# Designing a minibinder against a bacterial HIT family protein

The target is a bacterial HIT family protein.

Target sequence: MKTFGNFDPRSIVAEDDLFTLIWDKYPVSPGHLLIVVKRPVARFQELTDNERSRLMHWMAWSTDHLYSTLQPKPDGINFGLNDGEAAGQTVGQLHFHMIPRYRGDAPDPRGGVRFVLPERARYW

Starting binder sequence: SQRKILKGRVEFGKRFLKQIAPPQTFFALRGYIESILEQVDPKDKELKAAAEELMAALEKAEAEFEAAQ

A model of the two together, with the target as the first chain:
């Protein structure tokens, strides 16, 4: 399984015994961060109950962190996980995306995560 | 196109930089610009120069922030 390997220390936002939070190397927006599981597991169903609970904690923590420390402040956040190759998983080590959004960063932000299938995303 | 997307990211980065503050934001924007520079076609001199100018403007803003501490 392809993993993240060693992180650049400057990219580490926070960590604990189960997760490392890093700035994404290929951010789609300023402040795009990843919540990376330390254990070498690929799929969401492989996480333990403790890991799932801690992931929720880090999602909440990351939300507060992004809104409180970034200036300009994000106007929204897309949350996401690419679980499996069919969903676009390329690095096999499970990592959850926190993507800050800023007013004007896209001409029409409607649909959000629906655009993982761009020809099917619109319902309007 | 890839060029149109990257040009849009450079323009957004410029607007972002006008409002930028504290050190965490400088790191976030730096990573964003570095990713643009990695993806720009090196033969596209105009877009490459625009992305490099944005990085230089970030570095100037960082230096001014640090000097004001």
């Amino acid at each position: 399984m392809k993993t993240f390997g060693n992180f650049d220390p400057r990219s580490i936002v926070a960590e604990d015994d189960l997760f490392t939070l890093i700035w994404d190397k290929y951010p789609v927006s300023p402040g795009h961060l990843l919540i990376v599981v330390k254990r070498p597991v690929a799929r969401f169903q492989e996480l333990t109950d403790n890991e799932r609970s801690r992931l929720m904690h880090w999602m909440a923590w990351s939300t507060d962190h992004l809104y409180s420390t970034l200036q300009p402040k994000p106007d929204g956040i897309n949350f996401g996980l690419n679980d499996g190759e069919a969903a676009g998983q390329t690095v096999g080590q499970l990592h959850f995306h926190m993507i800050p959004r800023y007013r004007g960063d896209a001409p029409d932000p409607r649909g959000g995560v629906r655009f993982v299938l761009p020809e099917r995303a619109r319902y309007w | 196109s890839q060029r149109k997307i990257l040009k849009g990211r450079v323009e957004f980065g410029k607007r972002f930089l006008k409002q930028i503050a504290p050190p965490q934001t400088f790191f976030a924007l730096r990573g964003y610009i570095e990713s643009i520079l990695e993806q720009v076609d090196p033969k596209d001199k105009e877009l490459k120069a625009a992305a490099e100018e944005l990085m230089a403007a970030l570095e100037k803003a960082e230096a001014e922030f640090e000097a004001a501490q």

All structures and mutation effects described here come from computation, and none has been measured experimentally.

## Design 1: p.Ser35Ile

Ser35, in the binder's second helix, rests against target Pro27. With isoleucine in its place, predicted affinity falls, and the starting design remains the parent. The mutant cannot be placed reliably on the target, so a lack of room for the larger, nonpolar side chain is only a possible explanation.

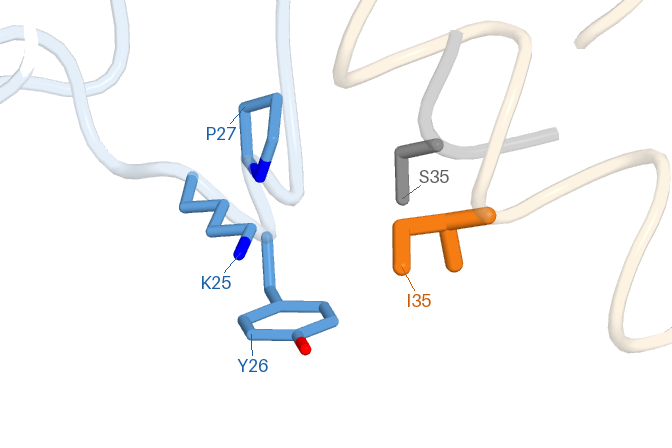
The p.Ser35Ile site beside target Lys25, Tyr26 and Pro27, with the old side chain in gray, the new one in orange and target residues in blue. Only one of the repeated predictions is pictured each time, with dashes for its possible hydrogen bonds; the text goes by what most predictions agree on, which may be fewer bonds.

## Design 2: p.Ala28Gly

Binder Ala28, also in helix 2, touches target Pro30. Removing its methyl group causes a large predicted loss, and the mutation is dropped. No dependable binding arrangement emerges. Glycine probably gives up a nonpolar contact while also making the helix less stable.

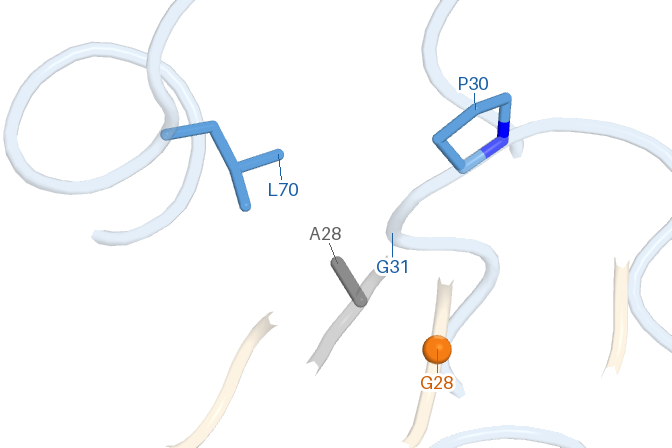
The p.Ala28Gly site with target Pro30, Gly31 and Leu70.

## Design 3: p.Pro22Ser

Pro22, in the loop between binder helices 1 and 2, only grazes target Thr69 and Gln71. The serine mutant is a far better predicted binder and becomes the parent. Ser22 hydrogen-bonds to the Thr69 backbone and lies against Gln71, although binder Ala21 loses its packing with Gln71. The likely benefit is that serine can satisfy an exposed backbone group, whereas proline has no hydrogen to donate.

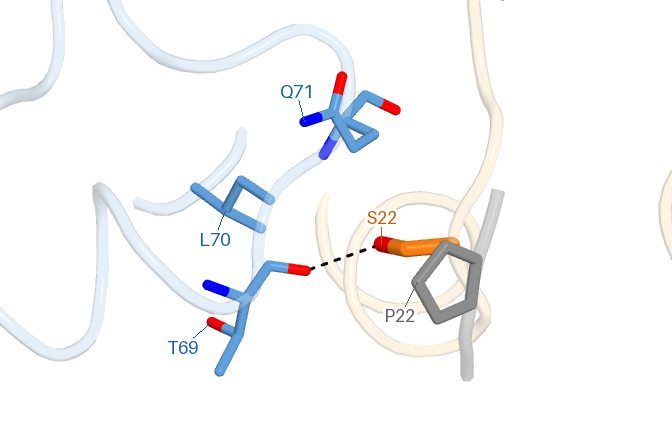
The p.Pro22Ser site with target Thr69, Leu70 and Gln71.

## Design 4: p.Gln19Arg and p.Thr25Ser

Binder Gln19, in helix 1, contacts target Pro72. Binder Thr25, in helix 2, touches target Gln71 and hydrogen-bonds to its backbone. Predicted affinity rises with the pair of mutations, and both are carried forward. Arg19 still meets Pro72, while Ser25 keeps the hydrogen bond without the packing. These contacts do not explain the gain, and neither mutation can be credited alone.

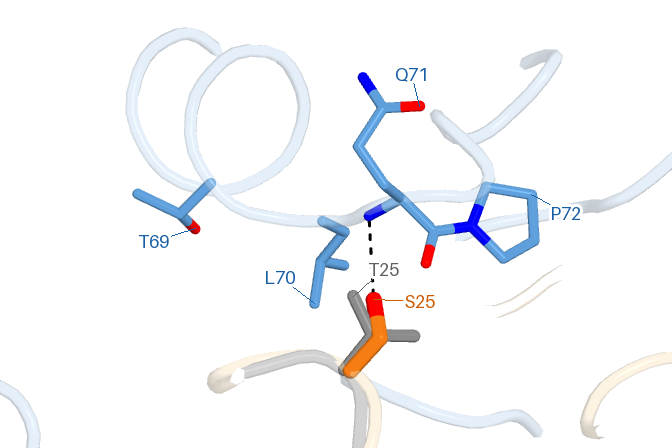
The p.Thr25Ser site with target Thr69, Leu70, Gln71 and Pro72.

## Design 5: p.Ser35Thr

In the current parent, binder Ser35 lies against target Tyr26. Threonine is predicted to be tolerated, with no clear change, so the parent stays. Thr35 keeps the Tyr26 contact. Elsewhere, binder Phe12 gains a contact with target Gly104, and binder Glu38 loses its hydrogen bond to Tyr26. Threonine and isoleucine are both β-branched, so size or polarity probably separates their outcomes.

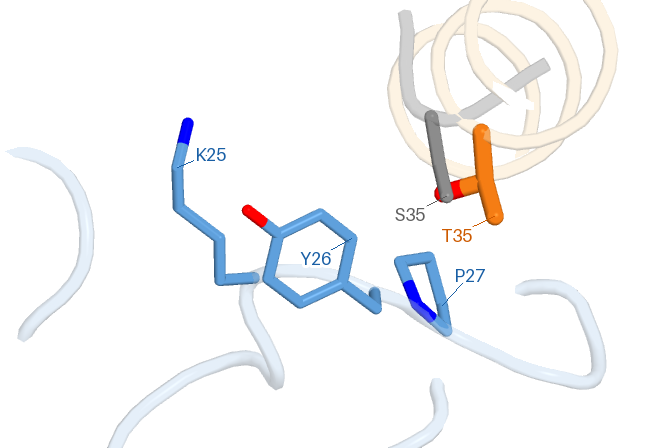
The p.Ser35Thr site with target Lys25, Tyr26 and Pro27.

## Design 6: p.Ala28Val

Binder Ala28, whose methyl group meets target Pro30, is now enlarged to valine. The result is a predicted gain, and this design becomes the parent. Val28 retains Pro30 and also reaches target Trp23, Gly31 and Leu70. It appears to fill a nonpolar hollow that alanine fills only partly and glycine leaves empty.

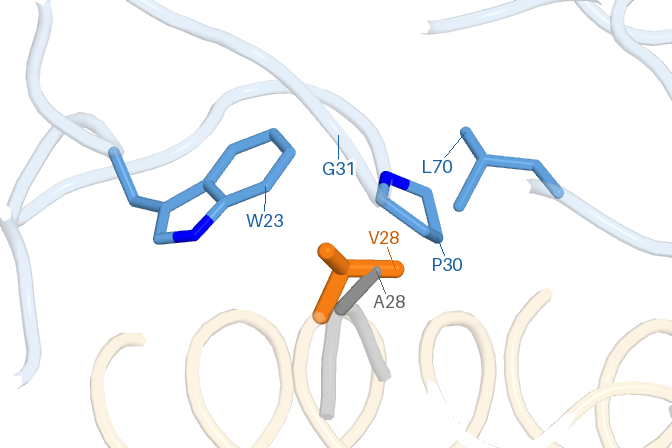
The p.Ala28Val site among target Trp23, Pro30, Gly31 and Leu70.

## Design 7: p.Glu38Gln

Glu38, in binder helix 2, leans on target Tyr26 and hydrogen-bonds to it. With glutamine, predicted affinity is far lower, and the parent is retained. The modelled complex is too uncertain to show new contacts. Glutamine has nearly the same shape but is neutral, which suggests that the negative charge matters.

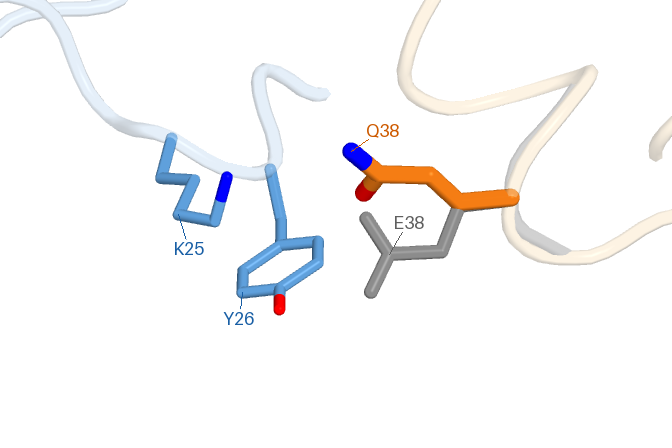
The p.Glu38Gln mutant laid onto the parent's pose, near target Lys25 and Tyr26.

## Design 8: p.Val28Tyr

Binder Val28 sits among target Trp23, Pro30, Gly31 and Leu70. Tyrosine here is predicted to be severely damaging, so valine stays. Tyr28 keeps those neighbours, adds target Leu33 and hydrogen-bonds to target His65. Binder Ala21 regains packing with target Gln71, while binder Gln24 loses Leu70. Added contacts need not mean a better fit: the ring may crowd the hollow and shift the surrounding interface.

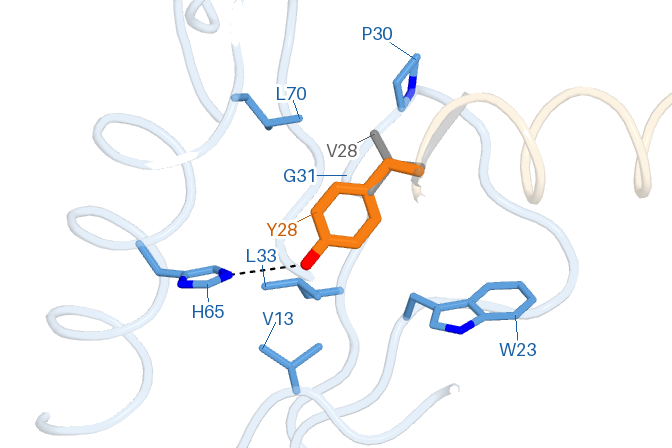
The p.Val28Tyr site with target Trp23, Pro30, Gly31, Leu33, His65 and Leu70.

## Design 9: p.Tyr32Phe

Tyr32, in binder helix 2, lies along the target loop of Pro27, Val28, Ser29 and Pro30. Phenylalanine removes only its hydroxyl group. Predicted affinity falls sharply, and the mutation is discarded. The mutant has no trustworthy placement. The hydroxyl seems important, but the parent shows no hydrogen bond from it to the target, so the contacts leave the reason open.

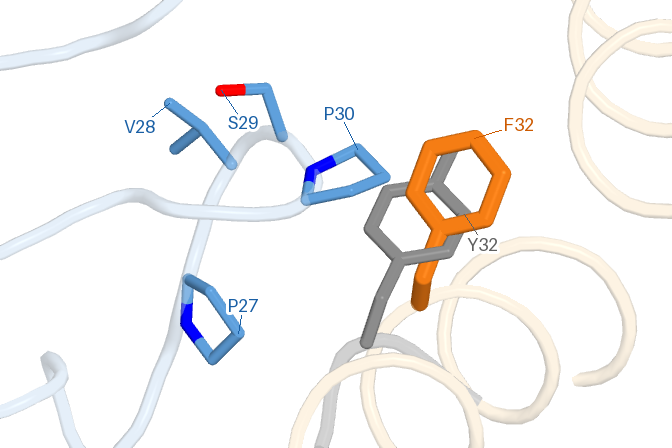
The p.Tyr32Phe site with target Pro27, Val28, Ser29 and Pro30.

## Design 10: p.Gly31Leu

Gly31, in binder helix 2, makes only marginal contact with target Pro27. Leucine leaves predicted affinity about the same and is not adopted. Leu31 reaches target Trp23, and binder Phe27 picks up target Arg10. There appears to be room here, but little reward for filling it with leucine.

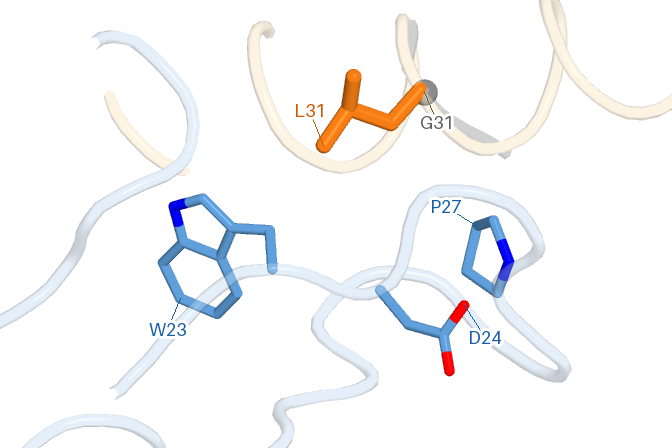
The p.Gly31Leu site with target Trp23, Asp24 and Pro27.

## Design 11: p.Phe27Lys

Phe27, in binder helix 2, rests against target Trp23. The lysine mutant is a much poorer predicted binder and is set aside. Its position on the target is unresolved. A flexible, charged side chain is probably a poor substitute for an aromatic ring beside tryptophan.

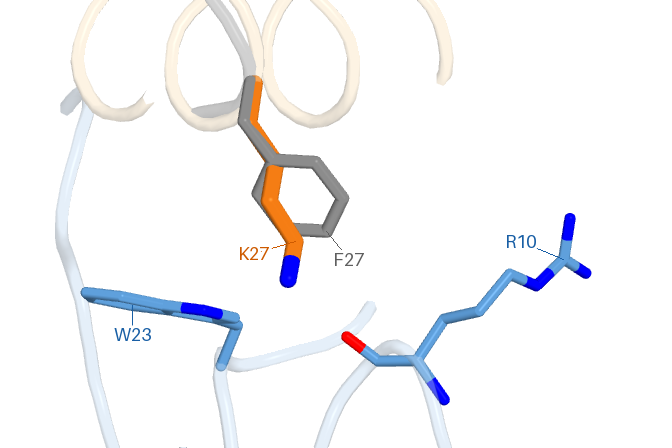
The p.Phe27Lys mutant laid onto the parent's pose, near target Arg10 and Trp23.

## Design 12: p.Phe16Ile and p.Gln24Ile

Binder Phe16, in helix 1, contacts target Pro30, Pro72 and Tyr102. Binder Gln24, in helix 2, contacts target Thr69 and Leu70. Changing both to isoleucine brings a predicted loss, and neither is kept.

Ile16 no longer reaches Pro30, and Ile24 exchanges Leu70 for target Trp23. Binder Val28 also loses Leu70, and binder Ser22 loses a hydrogen bond that it makes to the target Gln71 backbone in the parent. Binder Ala21 and Phe27 gain packing with target Gln71 and Arg10, respectively. A looser fit around Pro30 and Leu70 may be responsible, though the two mutations cannot be separated.

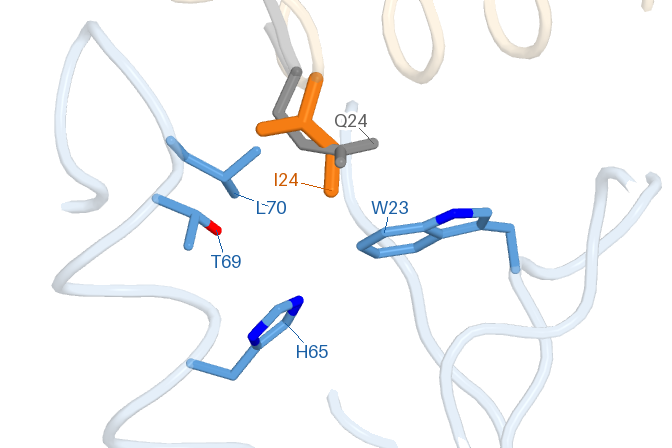
The p.Gln24Ile site with target Trp23, His65, Thr69 and Leu70.

## Design 13: p.Ala21Lys and p.Ser25Leu

Ala21, in the binder loop, makes a backbone-to-backbone hydrogen bond with target Gln71, and binder Ser25 also bonds to that residue's backbone. The double mutant has far lower predicted affinity, and the parent stands.

Lys21 preserves its bond, whereas Leu25 gives up serine's bond and contacts target Leu70. Binder Ser22 loses packing with Gln71, and binder Gln24 leaves target Thr69 and Leu70. Binder Phe27 gains target Asp8, Arg10 and Ser11. Leucine may push this end of the helix out of place, although lysine could contribute too.

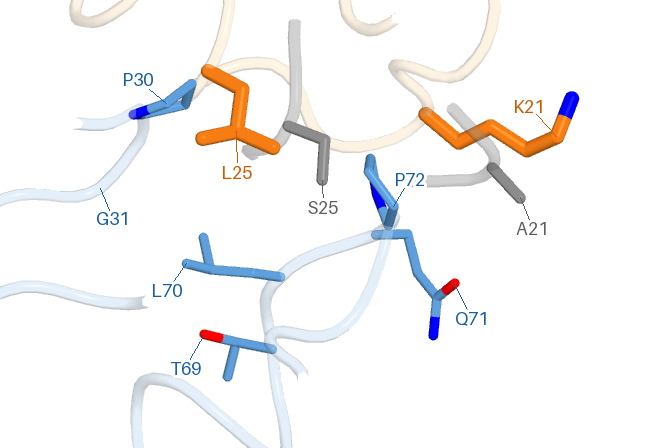
The p.Ala21Lys and p.Ser25Leu sites with target Pro30, Gly31 and Thr69 through Pro72.

## Design 14: p.Ser25Val

Binder Ser25, which bonds to the target Gln71 backbone, is now mutated alone. Valine produces a large predicted loss and is rejected. Like leucine, it trades the hydrogen bond for contact with target Leu70. Binder Gln24 again loses target Thr69 and Leu70, while binder Phe27 gains target Arg10. Threonine, similar in shape to valine, made the bond in earlier parents, so the missing hydroxyl is a likely cause.

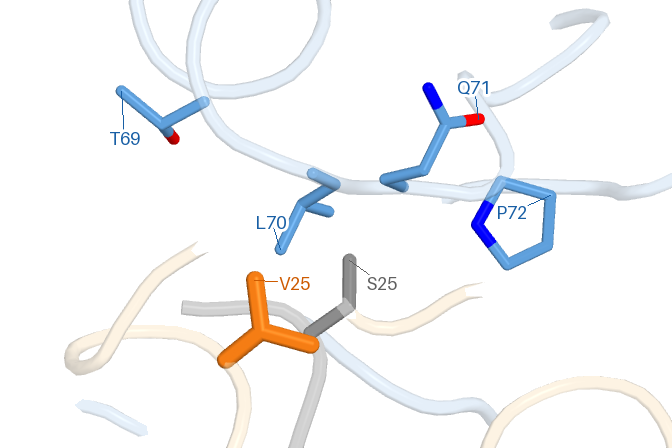
The p.Ser25Val site with target Thr69, Leu70, Gln71 and Pro72.

## Design 15: p.Phe16Tyr and p.Pro23Ala

Binder Phe16 nestles among target Pro30, Pro72 and Tyr102, while Pro23, at the start of binder helix 2, has no consistent target contact. Predicted affinity falls steeply with these mutations, and both are dropped. Tyr16 loses those partners and only brushes target Pro27 and Ser29. Ala23 still has no consistent contact. The added hydroxyl may be unwelcome in a nonpolar site, but removing proline could also alter the start of the helix.

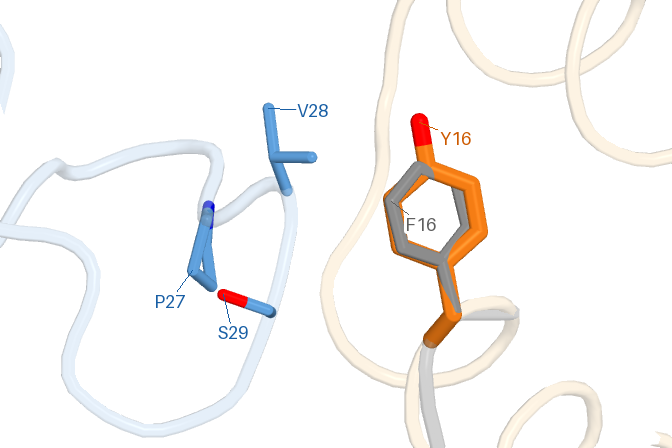
The p.Phe16Tyr site near target Pro27, Val28 and Ser29, with the parent laid onto the new pose.

## Design 16: p.Arg15Lys and p.Phe27Lys

Arg15, in binder helix 1, hydrogen-bonds to the backbone of target Gly104, and binder Phe27 touches target Trp23. Lysine at both positions is predicted to be highly damaging, leaving the parent in place. No reliable complex is obtained. Since p.Phe27Lys alone gives a large predicted loss, this design says little about position 15.

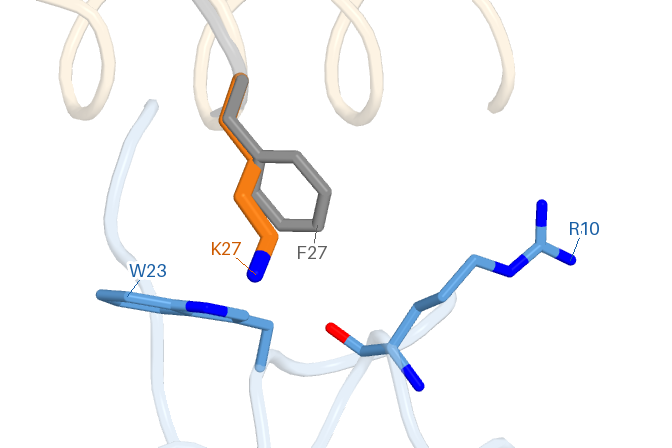
The p.Phe27Lys site near target Arg10 and Trp23, with the mutant laid onto the parent's pose.

## Design 17: p.Glu38Asp

Aspartate shortens binder Glu38, which touches and hydrogen-bonds to target Tyr26. Predicted affinity is essentially unchanged, and the parent keeps glutamate. Asp38 scarcely reaches Tyr26. Together with the glutamine result, this suggests that charge counts for more than that hydrogen bond, although the contacts reveal no charged partner.

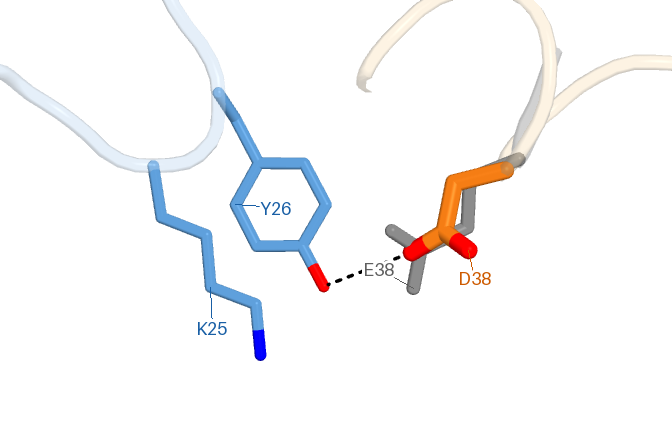
The p.Glu38Asp site with target Lys25 and Tyr26.

## Design 18: p.Ser25Gly and p.Phe27Lys

Binder Ser25 bonds to the target Gln71 backbone, and binder Phe27 meets target Trp23. The double mutant is a poorer predicted binder and is not carried forward. Gly25 has only faint contact with target Leu70 and Gln71. Lys27 leaves Trp23 and hydrogen-bonds to the target Arg10 backbone, while binder Ser35 gains target Pro27. The new contacts apparently fail to replace the old. The loss is milder than with p.Phe27Lys alone, perhaps because glycine lets the helix adjust.

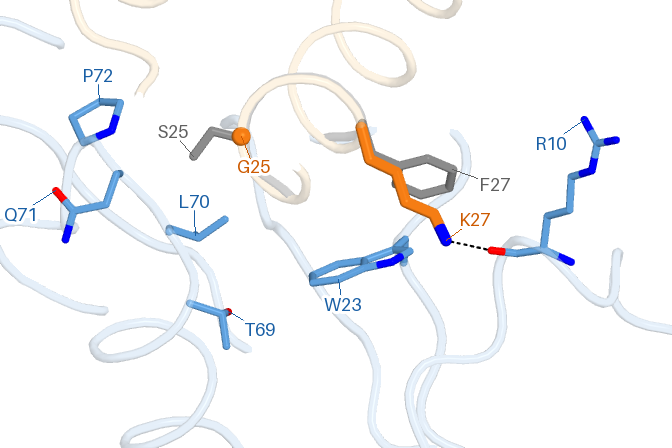
The p.Ser25Gly and p.Phe27Lys sites with target Arg10, Trp23 and Thr69 through Pro72.

## Design 19: p.Ile20Met

Ile20, in the binder loop, only skims target Gln71 and Pro72. Methionine brings a large predicted loss, so isoleucine stays. Met20 is just as peripheral, but binder Ser22 loses its bond to the Gln71 backbone, and binder Phe27 gains target Arg10. Isoleucine may act indirectly, holding the loop in a shape that lets its neighbours bond.

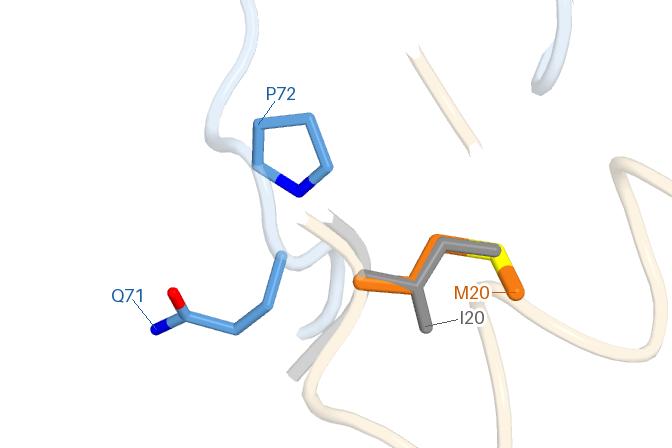
The p.Ile20Met site with target Gln71 and Pro72.

## The final design

The best design overall is design 6, which carries p.Gln19Arg, p.Pro22Ser, p.Thr25Ser and p.Ala28Val. Its predicted affinity is far higher than that of the starting binder, and its interface is modelled with confidence.

Final binder sequence: SQRKILKGRVEFGKRFLKRIASPQSFFVLRGYIESILEQVDPKDKELKAAAEELMAALEKAEAEFEAAQ

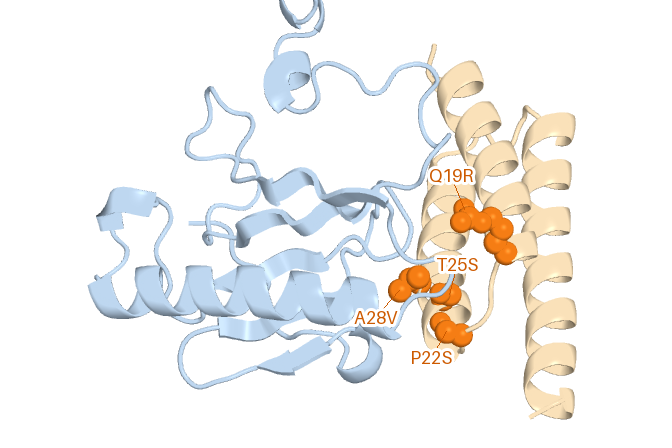
The whole final complex, with the target in pale blue, the binder in pale orange and side chains that differ from the start as orange spheres.

## What this target wants from a binder

Along the target backbone at Thr69 and Gln71, the predictions favor small hydrogen-bonding side chains. Binder Ser22 and Ser25 supply these, supported by the backbone of Ala21 and probably by Ile20 shaping the loop. Binder Arg19 and Gln24 flank them, against target Pro72 and against target Thr69 and Leu70, respectively.

Around target Trp23 and Pro30, they favor closely fitted nonpolar contacts. Valine suits binder position 28 best of the residues tried, with aromatic Phe16, Phe27 and Tyr32 around it. Binder Phe12 and Arg15 extend the interface to the target loop from Tyr102 to Asp105, though neither is tested alone. Near target Tyr26, the preference is for a small polar residue at binder position 35 and an acidic one at 38.

In the binder, the predictions argue against glycine or tyrosine at 28, branched nonpolar residues at 25 and 35, lysine at 27 and glutamine at 38. They also advise caution with seemingly conservative mutations, since p.Tyr32Phe and p.Ile20Met each cause a large predicted loss.